# Substitutions in a helical minibinder against a Dictyosteliales protein

The starting design was a 65-residue minibinder with two helices, set against a ribosomal protein/NADH dehydrogenase domain-containing protein from Dictyosteliales. Nothing was tested at the bench: all structures and effects on binding are a model's predictions.

Target sequence, possibly a single domain: MSMKRFYDILGLKKPQNFRQLLKAYCHEKVYLYDAKQITFCTSKTGQGNTGSRIFKYQYLEPFQFWNKEVSFKTIKLNNGNPYVEVETLSGEIHKIDTKNINATEILNKVLQVSKGKKISVNIPDV

Starting binder: SAKERALDKLRELIDEYAQKIEEAHQRRERGEISKRELRREVERLYRELRRKFEQIFEEYEREKQ

Folding the sequences together gives this model.
Amino acid sequence: MSMKRFYDILGLKKPQNFRQLLKAYCHEKVYLYDAKQITFCTSKTGQGNTGSRIFKYQYLEPFQFWNKEVSFKTIKLNNGNPYVEVETLSGEIHKIDTKNINATEILNKVLQVSKGKKISVNIPDV
Amino acid sequence: SAKERALDKLRELIDEYAQKIEEAHQRRERGEISKRELRREVERLYRELRRKFEQIFEEYEREKQ
């Protein structure tokens, strides 16, 4: 079996090298302590969607990697209002409107409702 | 499952080596090692990481048999 296929089986993108592997997962290391399910809803067209798409691009895979007990769902709209929805362990639903909100603001709101923490380790370039 | 065990080992491996690399840089910032010594140590750590990752892959393959 090829190494590329092994990465696919694990649900990981094959990095260019191991430094990039560490950066990909350690710079965006987040524990989502009170999350049961997170839904990423992005929109292909329309204004105010860039932060939502950047947030998904940056965090979906690290979230999945570090939070194995959390369920993740993705929705892609052609033209609509993006959001991130967090279902807590107690069953509360928090729908975060992400239109015109940058990726950092989206992360902060997700951390607040999921009682999560960002535990990032900086991987120097050398 | 074999996949879940491989992922558990990978998470541990990533945490271990991120910590070791960070510690090596801290030793350099404290003046305990030279910049050249830091480069050597970081290169060594990535070679070890590669070998241990390959061991996880080999173990996964054996579990599939």

On the binder's first helix, Lys3, Leu7, Leu10, Arg11 and Ile14 ran along a target surface formed by Ile9, Leu10, Leu22, Phe65 and Trp66. Binder Asp8 and Asp15 formed salt bridges with target Lys68 and Lys29, and binder Ala18, Glu22 and His25 met the target's C-terminal loop. On the second helix, Tyr46, Leu49 and Arg50 gathered around target Phe18, while binder Phe53, Phe57 and Tyr60 covered the target's N-terminal region around Phe6.

Each mutant was compared with its parent, the best design up to that point. Substitutions always refer to the binder.

1. With K3V and A6F, predicted affinity fell sharply. The model could not place the mutant confidently, so its contacts are unknown. In the parent, Lys3 had hydrogen-bonded to the backbone of target Ile9, which a valine side chain cannot do. Binder Ala6 had only grazed target Phe6 and Leu10, and a phenyl ring may not have fitted there.

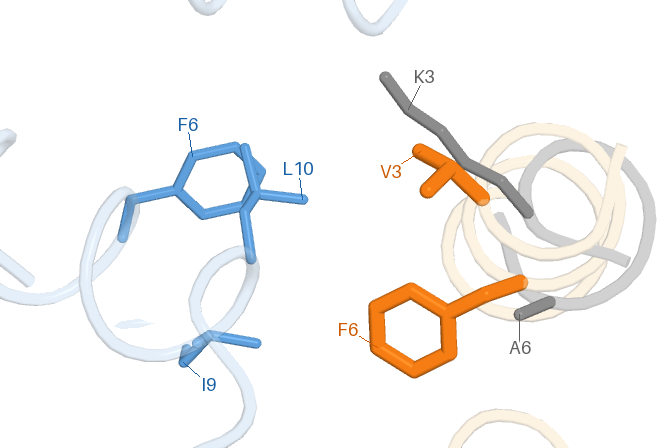
K3V and A6F beside target Phe6, Ile9 and Leu10, with old side chains in gray, new ones in orange and target residues in blue. The close-ups each come from a single predicted structure, whose polar contacts are dashed; the text counts only contacts that most of the models share.

2. R11N and E22G brought a large fall in predicted affinity. Again, no reliable pose emerged. Binder Arg11 had lain along target Phe65, Trp66 and Lys68 and hydrogen-bonded to the Phe65 backbone, a reach that asparagine probably lacks. Glycine removed the side chain that had met target Val121 and may also have loosened the first helix.

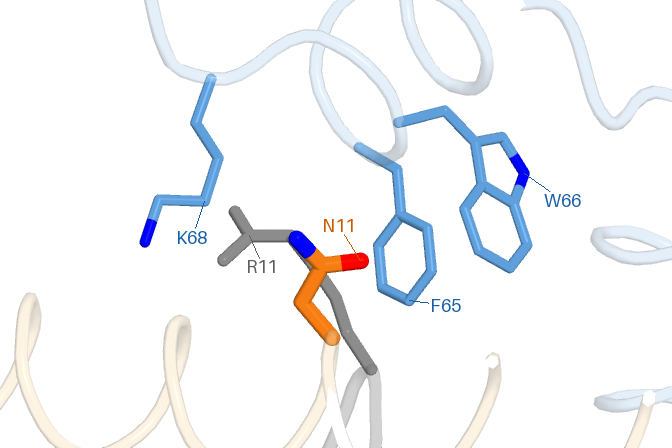
R11N with target Phe65, Trp66 and Lys68.

3. The mutant carrying H25L and R50W had a much lower predicted affinity. Leu25 still rested on target Pro124, and Trp50 on target Phe18. Binder Ile21 and Val42 gained contacts with the C-terminal loop, while binder Tyr46 left target Phe18 and binder Arg11 left target Lys68. The bulky indole may have displaced Tyr46, but the contacts do not readily explain so large a fall.

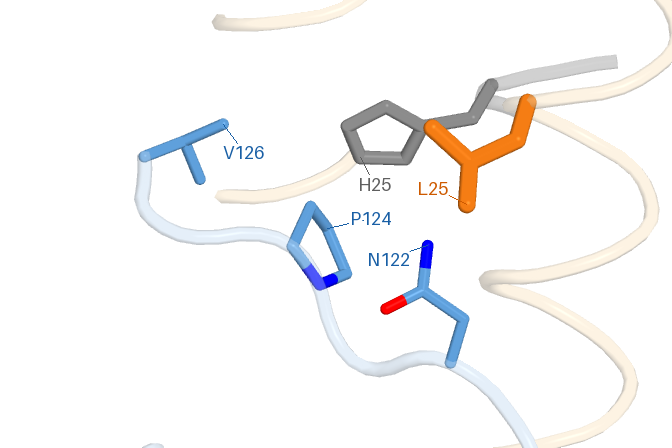
H25L with target Asn122, Pro124 and Val126.

4. When L10F was paired with F53Y, predicted affinity dropped steeply. Binder Phe10 kept target Phe65 and also reached target Leu12 and Leu21. Binder Tyr53 retained the old ring's neighbors, target Met3, Phe6, Tyr7 and Phe18, but binder Glu61 lost its hydrogen bond to the target Met1 backbone. Burying a hydroxyl in this greasy site may have been costly, as may crowding by the other new ring.

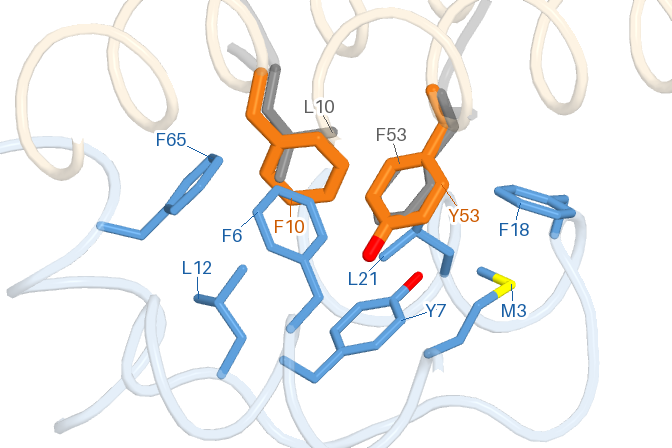
F53Y and L10F among target Met3, Phe6, Tyr7, Leu12, Phe18, Leu21 and Phe65.

5. L10R with R11L lowered predicted affinity greatly. The mutant had no trustworthy pose. Both of the parent's residues had leaned on target Phe65, and exchanging them preserved net charge while moving it to a hydrophobic position. That probably asked arginine to shed its water without a charged partner, while Leu11 could not supply the side-chain hydrogen bond.

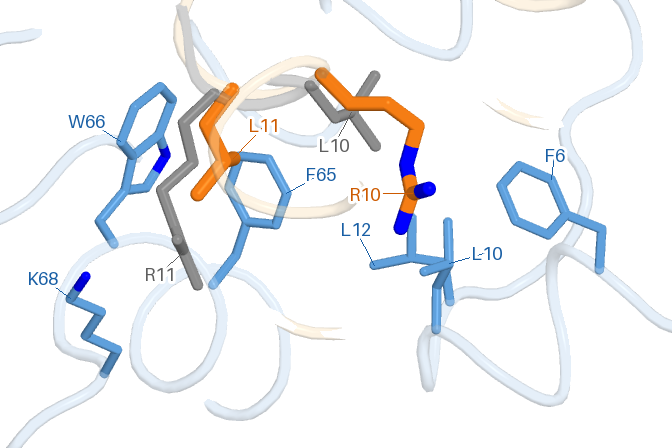
R11L and L10R, laid onto the parent's pose, with target Phe6, Leu10, Leu12, Phe65, Trp66 and Lys68.

6. F53L and Y60G together produced a steep fall in predicted affinity. Binder Leu53 held only target Phe18, giving up Met3, Phe6 and Tyr7. Binder Gly60 had no lasting contact where tyrosine had covered target Met1, Phe6 and Ile9. The hydrogen bonds from binder Lys3 and Glu61 also disappeared. New contacts, from binder Ile56 to target Phe6 and a salt bridge from Glu61 to target Arg5, apparently could not replace the rings.

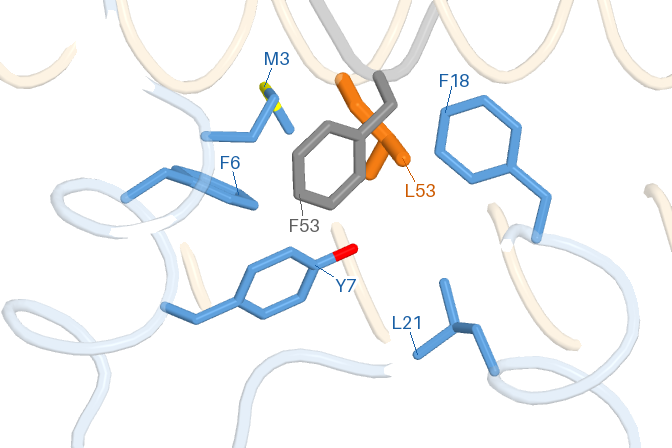
F53L with target Met3, Phe6, Tyr7, Phe18 and Leu21.

7. With F53L and F57L, predicted affinity fell. Binder Leu53 again touched only target Phe18, whereas binder Leu57 kept target Met1, Met3 and Phe6. Binder Ile56 picked up target Phe6, and binder Arg11 lost target Lys68. Leucine is hydrophobic but offers less flat surface than phenylalanine, so the pair probably filled this aromatic patch less completely.

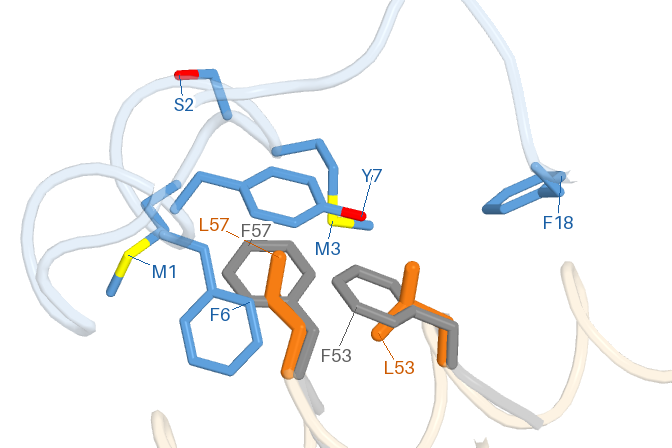
F53L and F57L with target Met1, Ser2, Met3, Phe6, Tyr7 and Phe18.

8. The combination of A6S and Y46A sent predicted affinity far down. Binder Ser6 now pressed against target Phe6, but Ala46 only brushed target Phe18 and Arg19, where tyrosine had spanned those residues and Leu22. Binder Ile14 also lost target Leu22, although binder Ile21 and His25 gained contacts along the C-terminal loop. Removing the ring seems the likelier cause, but neither substitution was tried alone.

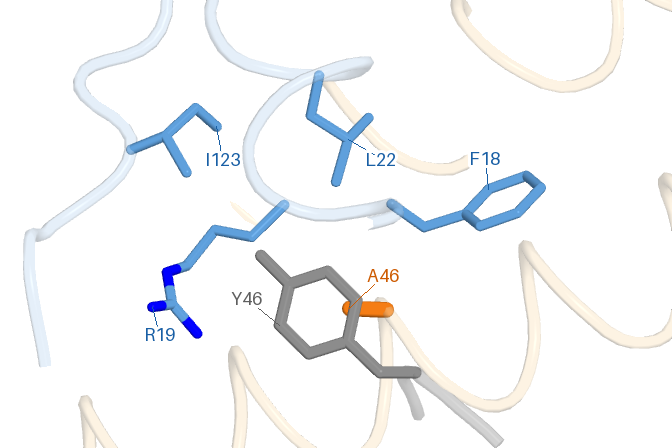
Y46A with target Phe18, Arg19, Leu22 and Ile123.

9. L7F and L10F reduced predicted affinity. Both rings touched more of the target than the leucines had: binder Phe7 added target Phe65, and binder Phe10 added target Leu10, Leu12 and Leu21. However, binder Arg11 lost its hydrogen bond to the Phe65 backbone, and binder Lys3 came off target Leu10. The extra bulk may have pushed the first helix out of its earlier fit.

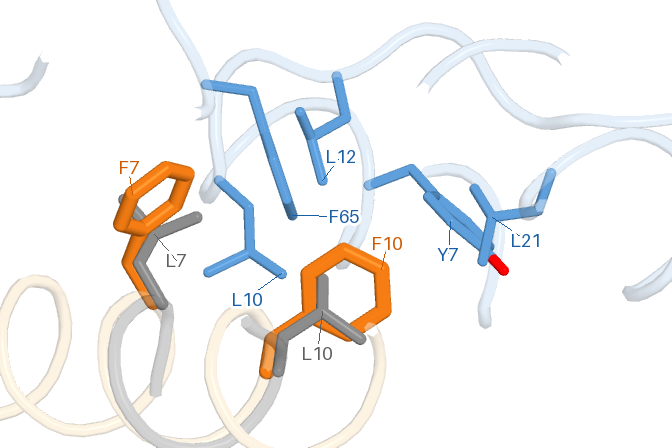
L10F and L7F with target Tyr7, Leu10, Leu12, Leu21 and Phe65.

10. With E22S and E54M, predicted affinity rose, and this mutant became the parent. Binder Glu54 had scarcely reached target Met3, whereas methionine settled against it, plausibly extending the hydrophobic patch. Binder Ser22 drew back from target Val121, and binder His25 gained a hydrogen bond to the backbone of target Val126. The smaller serine may have let the C-terminal loop resettle. Either substitution, or both, could account for the rise.

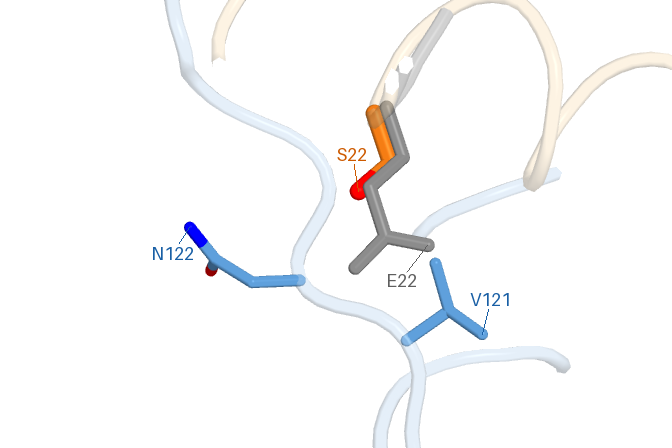
E22S with target Val121 and Asn122.

11. D15F and Y46E cut predicted affinity heavily. Binder Phe15 lay against target Lys29 and Val121, giving up aspartate's salt bridge to Lys29 and its contact with Trp66. Binder Glu46 made a salt bridge with target Arg19 but abandoned Phe18 and Leu22. Binder His25 lost its hydrogen bond, while binder Ser22 gained one to the target Asn122 backbone. As with Y46A, the missing ring may have mattered, since an exposed ion pair often repays little of a lost hydrophobic contact.

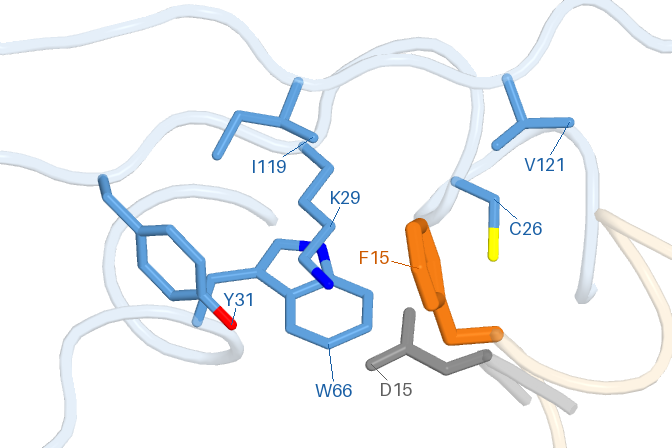
D15F with target Cys26, Lys29, Tyr31, Trp66, Ile119 and Val121.

12. I14L and E29K raised predicted affinity, and both were carried into the next parent. Binder Leu14 kept target Leu22 and Phe65 while exchanging Trp66 for Leu21. Leucine branches farther from the backbone than isoleucine and favors helices more, so it may have suited this site better. Binder position 29 had no persistent target contact before or after, although an indirect effect of reversing its charge cannot be excluded.

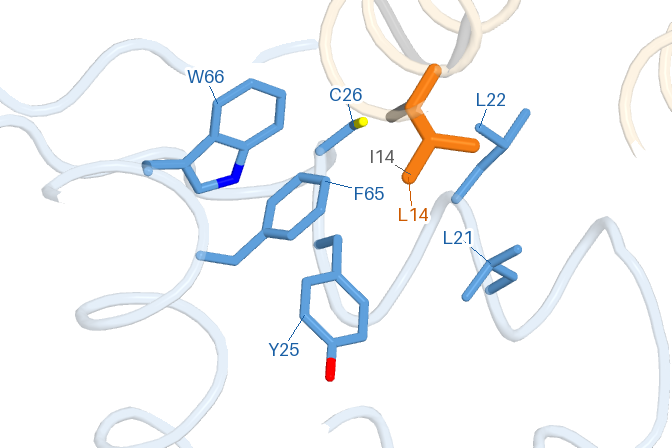
I14L with target Leu21, Leu22, Tyr25, Cys26, Phe65 and Trp66.

13. After A6L and I56V, predicted affinity fell a long way. No dependable pose was found. In the parent, binder Ala6 had only skimmed target Leu10, and binder Ile56 target Phe6. As with A6F, a large side chain at position 6 may have lacked room, though shortening Ile56 could also have disturbed the binder's own packing.

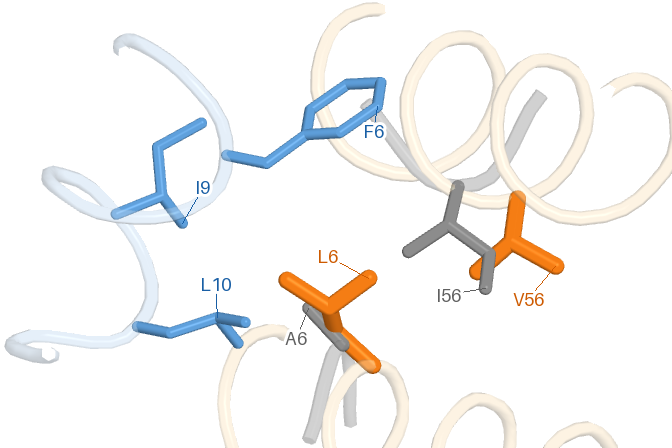
A6L and I56V with target Phe6, Ile9 and Leu10.

14. For L7F combined with F57V, predicted affinity was lower. Binder Phe7 added target Leu12 to the leucine's partners, Leu10 and Phe65. Binder Val57 kept target Met1 and Phe6 but no longer reached Met3. Binder Ala6 gained target Phe6, while the hydrogen bond from binder His25 was lost. A plausible reading is that added bulk on the first helix could not offset thinner packing on the second.

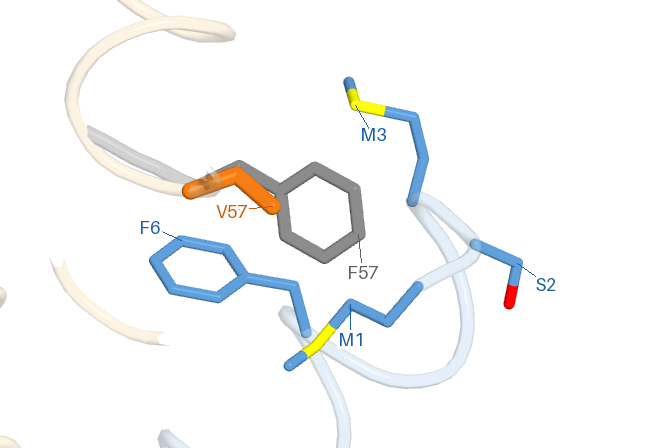
F57V with target Met1, Ser2, Met3 and Phe6.

15. A6V and L7V led to a fall in predicted affinity. Binder Val6 made fuller contact with target Phe6 and Leu10, but the shortened Val7 lost target Phe65. Binder Leu10 and Phe53 gained target Leu10, while binder Lys3 lost that residue and its hydrogen bond, and binder His25 lost its bond too. Adjacent β-branched residues, which suit helices poorly, may have shifted this end of the binder.

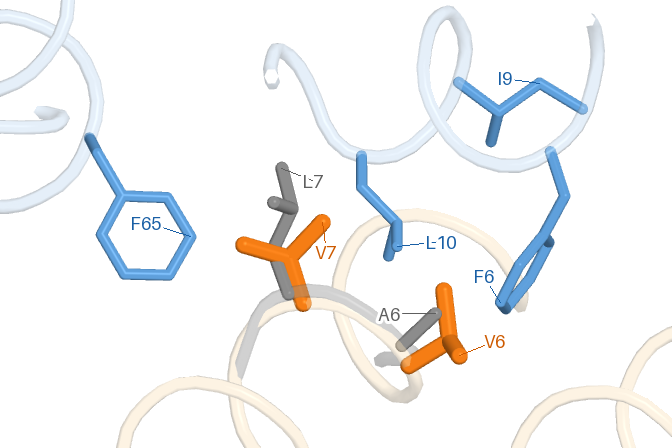
L7V and A6V with target Phe6, Ile9, Leu10 and Phe65.

16. With R50P and F57D, the drop in predicted affinity was large. Binder Pro50 still touched target Phe18, but proline lacks the backbone NH that a helix needs and probably strained it. Binder Asp57 kept target Phe6 and formed a salt bridge with Arg5, as did binder Glu61. However, Asp57 left target Met1 and Met3, binder Tyr60 left Met1, and binder Lys3 and His25 lost their hydrogen bonds. Charge appeared a poor replacement for hydrophobic cover.

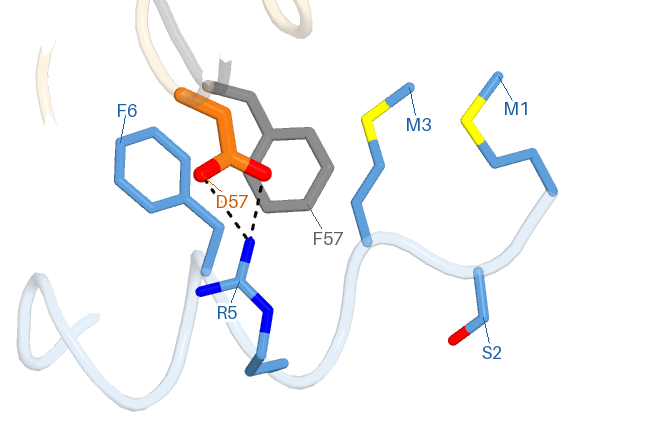
F57D with target Met1, Ser2, Met3, Arg5 and Phe6.

17. F53L and F57L, now made in the current parent, again lowered predicted affinity. This time binder Leu53 held target Met3 and Phe18 but lost Phe6 and Tyr7, while binder Leu57 lost Met3. Binder Ile56 once more contacted target Phe6. The same outcome in both backgrounds suggests that at least one of these rings is hard to replace with leucine.

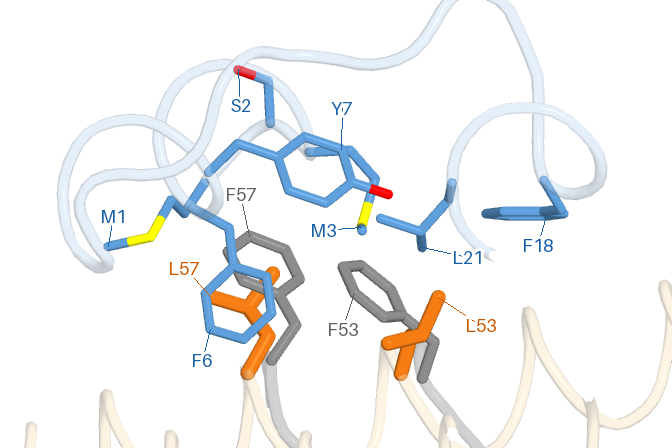
F53L and F57L with target Met1, Ser2, Met3, Phe6, Tyr7, Phe18 and Leu21.

18. L7I with R11V gave a marked fall in predicted affinity. Binder Ile7 kept target Leu10 but exchanged Phe65 for Lys68. Binder Val11 still touched target Phe65 and Trp66, but without the backbone hydrogen bond, and binder Lys3 lost its own bond and its contact with target Leu10. Removing arginine eliminated a like-charge pairing with target Lys68, yet any relief seems to have been outweighed by these losses.

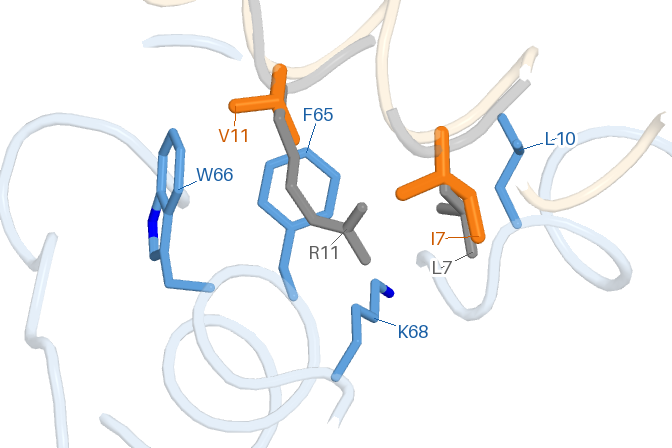
R11V and L7I with target Leu10, Phe65, Trp66 and Lys68.

19. L10K and F57R drove predicted affinity sharply down. The model found no convincing placement. Binder Leu10 had rested on target Phe65, and binder Phe57 on target Met1, Met3 and Phe6. Both substitutions put positive charge against hydrophobic surfaces, where losing water is costly, and binder Arg57 may also have been repelled by target Arg5.

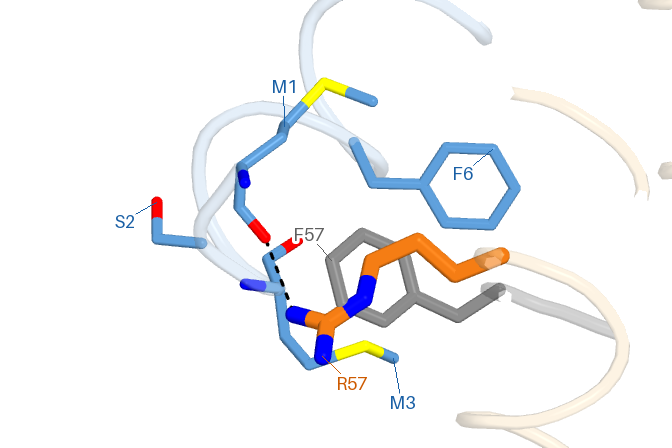
F57R with target Met1, Ser2, Met3 and Phe6.

The best design overall was mutant 12, which carried I14L, E22S, E29K and E54M. Its predicted affinity was far above that of the starting design, and its interface was modelled with confidence.

Final binder: SAKERALDKLRELLDEYAQKISEAHQRRKRGEISKRELRREVERLYRELRRKFMQIFEEYEREKQ

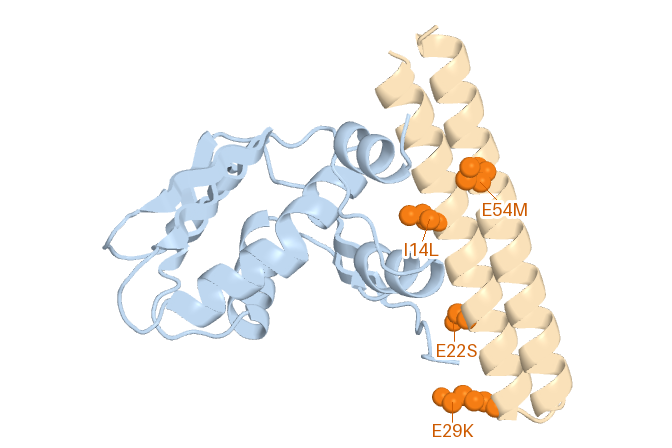
The final complex, with the target in pale blue, the binder in pale orange and side chains that differ from the start as orange spheres.

Because substitutions came in pairs, the preferences of individual positions remain inferences. On the binder's second helix, the predictions favor aromatic cover: Tyr46 over target Phe18, Arg19 and Leu22, and Phe53, Phe57 and Tyr60 around target Phe6. Binder Leu49 and Arg50 add to the packing on target Phe18, and Met54 extends the patch over target Met3.

On the first helix, they favor leucines at positions 7, 10 and 14, facing target Leu10, Leu21, Leu22 and Phe65, with a small alanine at 6 and serine at 22. They also favor keeping the binder's polar anchors: Lys3, Arg11, His25 and Glu61 bonded to the target backbone, and Asp8 and Asp15 paired with target Lys68 and Lys29.

The predictions argue against shrinking the binder's aromatic residues, placing charge at 10, 46 or 57, adding bulk at 6, 7 or 10, shortening Arg11, and putting proline or glycine in the helices. They favor a close hydrophobic fit that preserves the backbone hydrogen bonds over extra contacts gained at the expense of those bonds.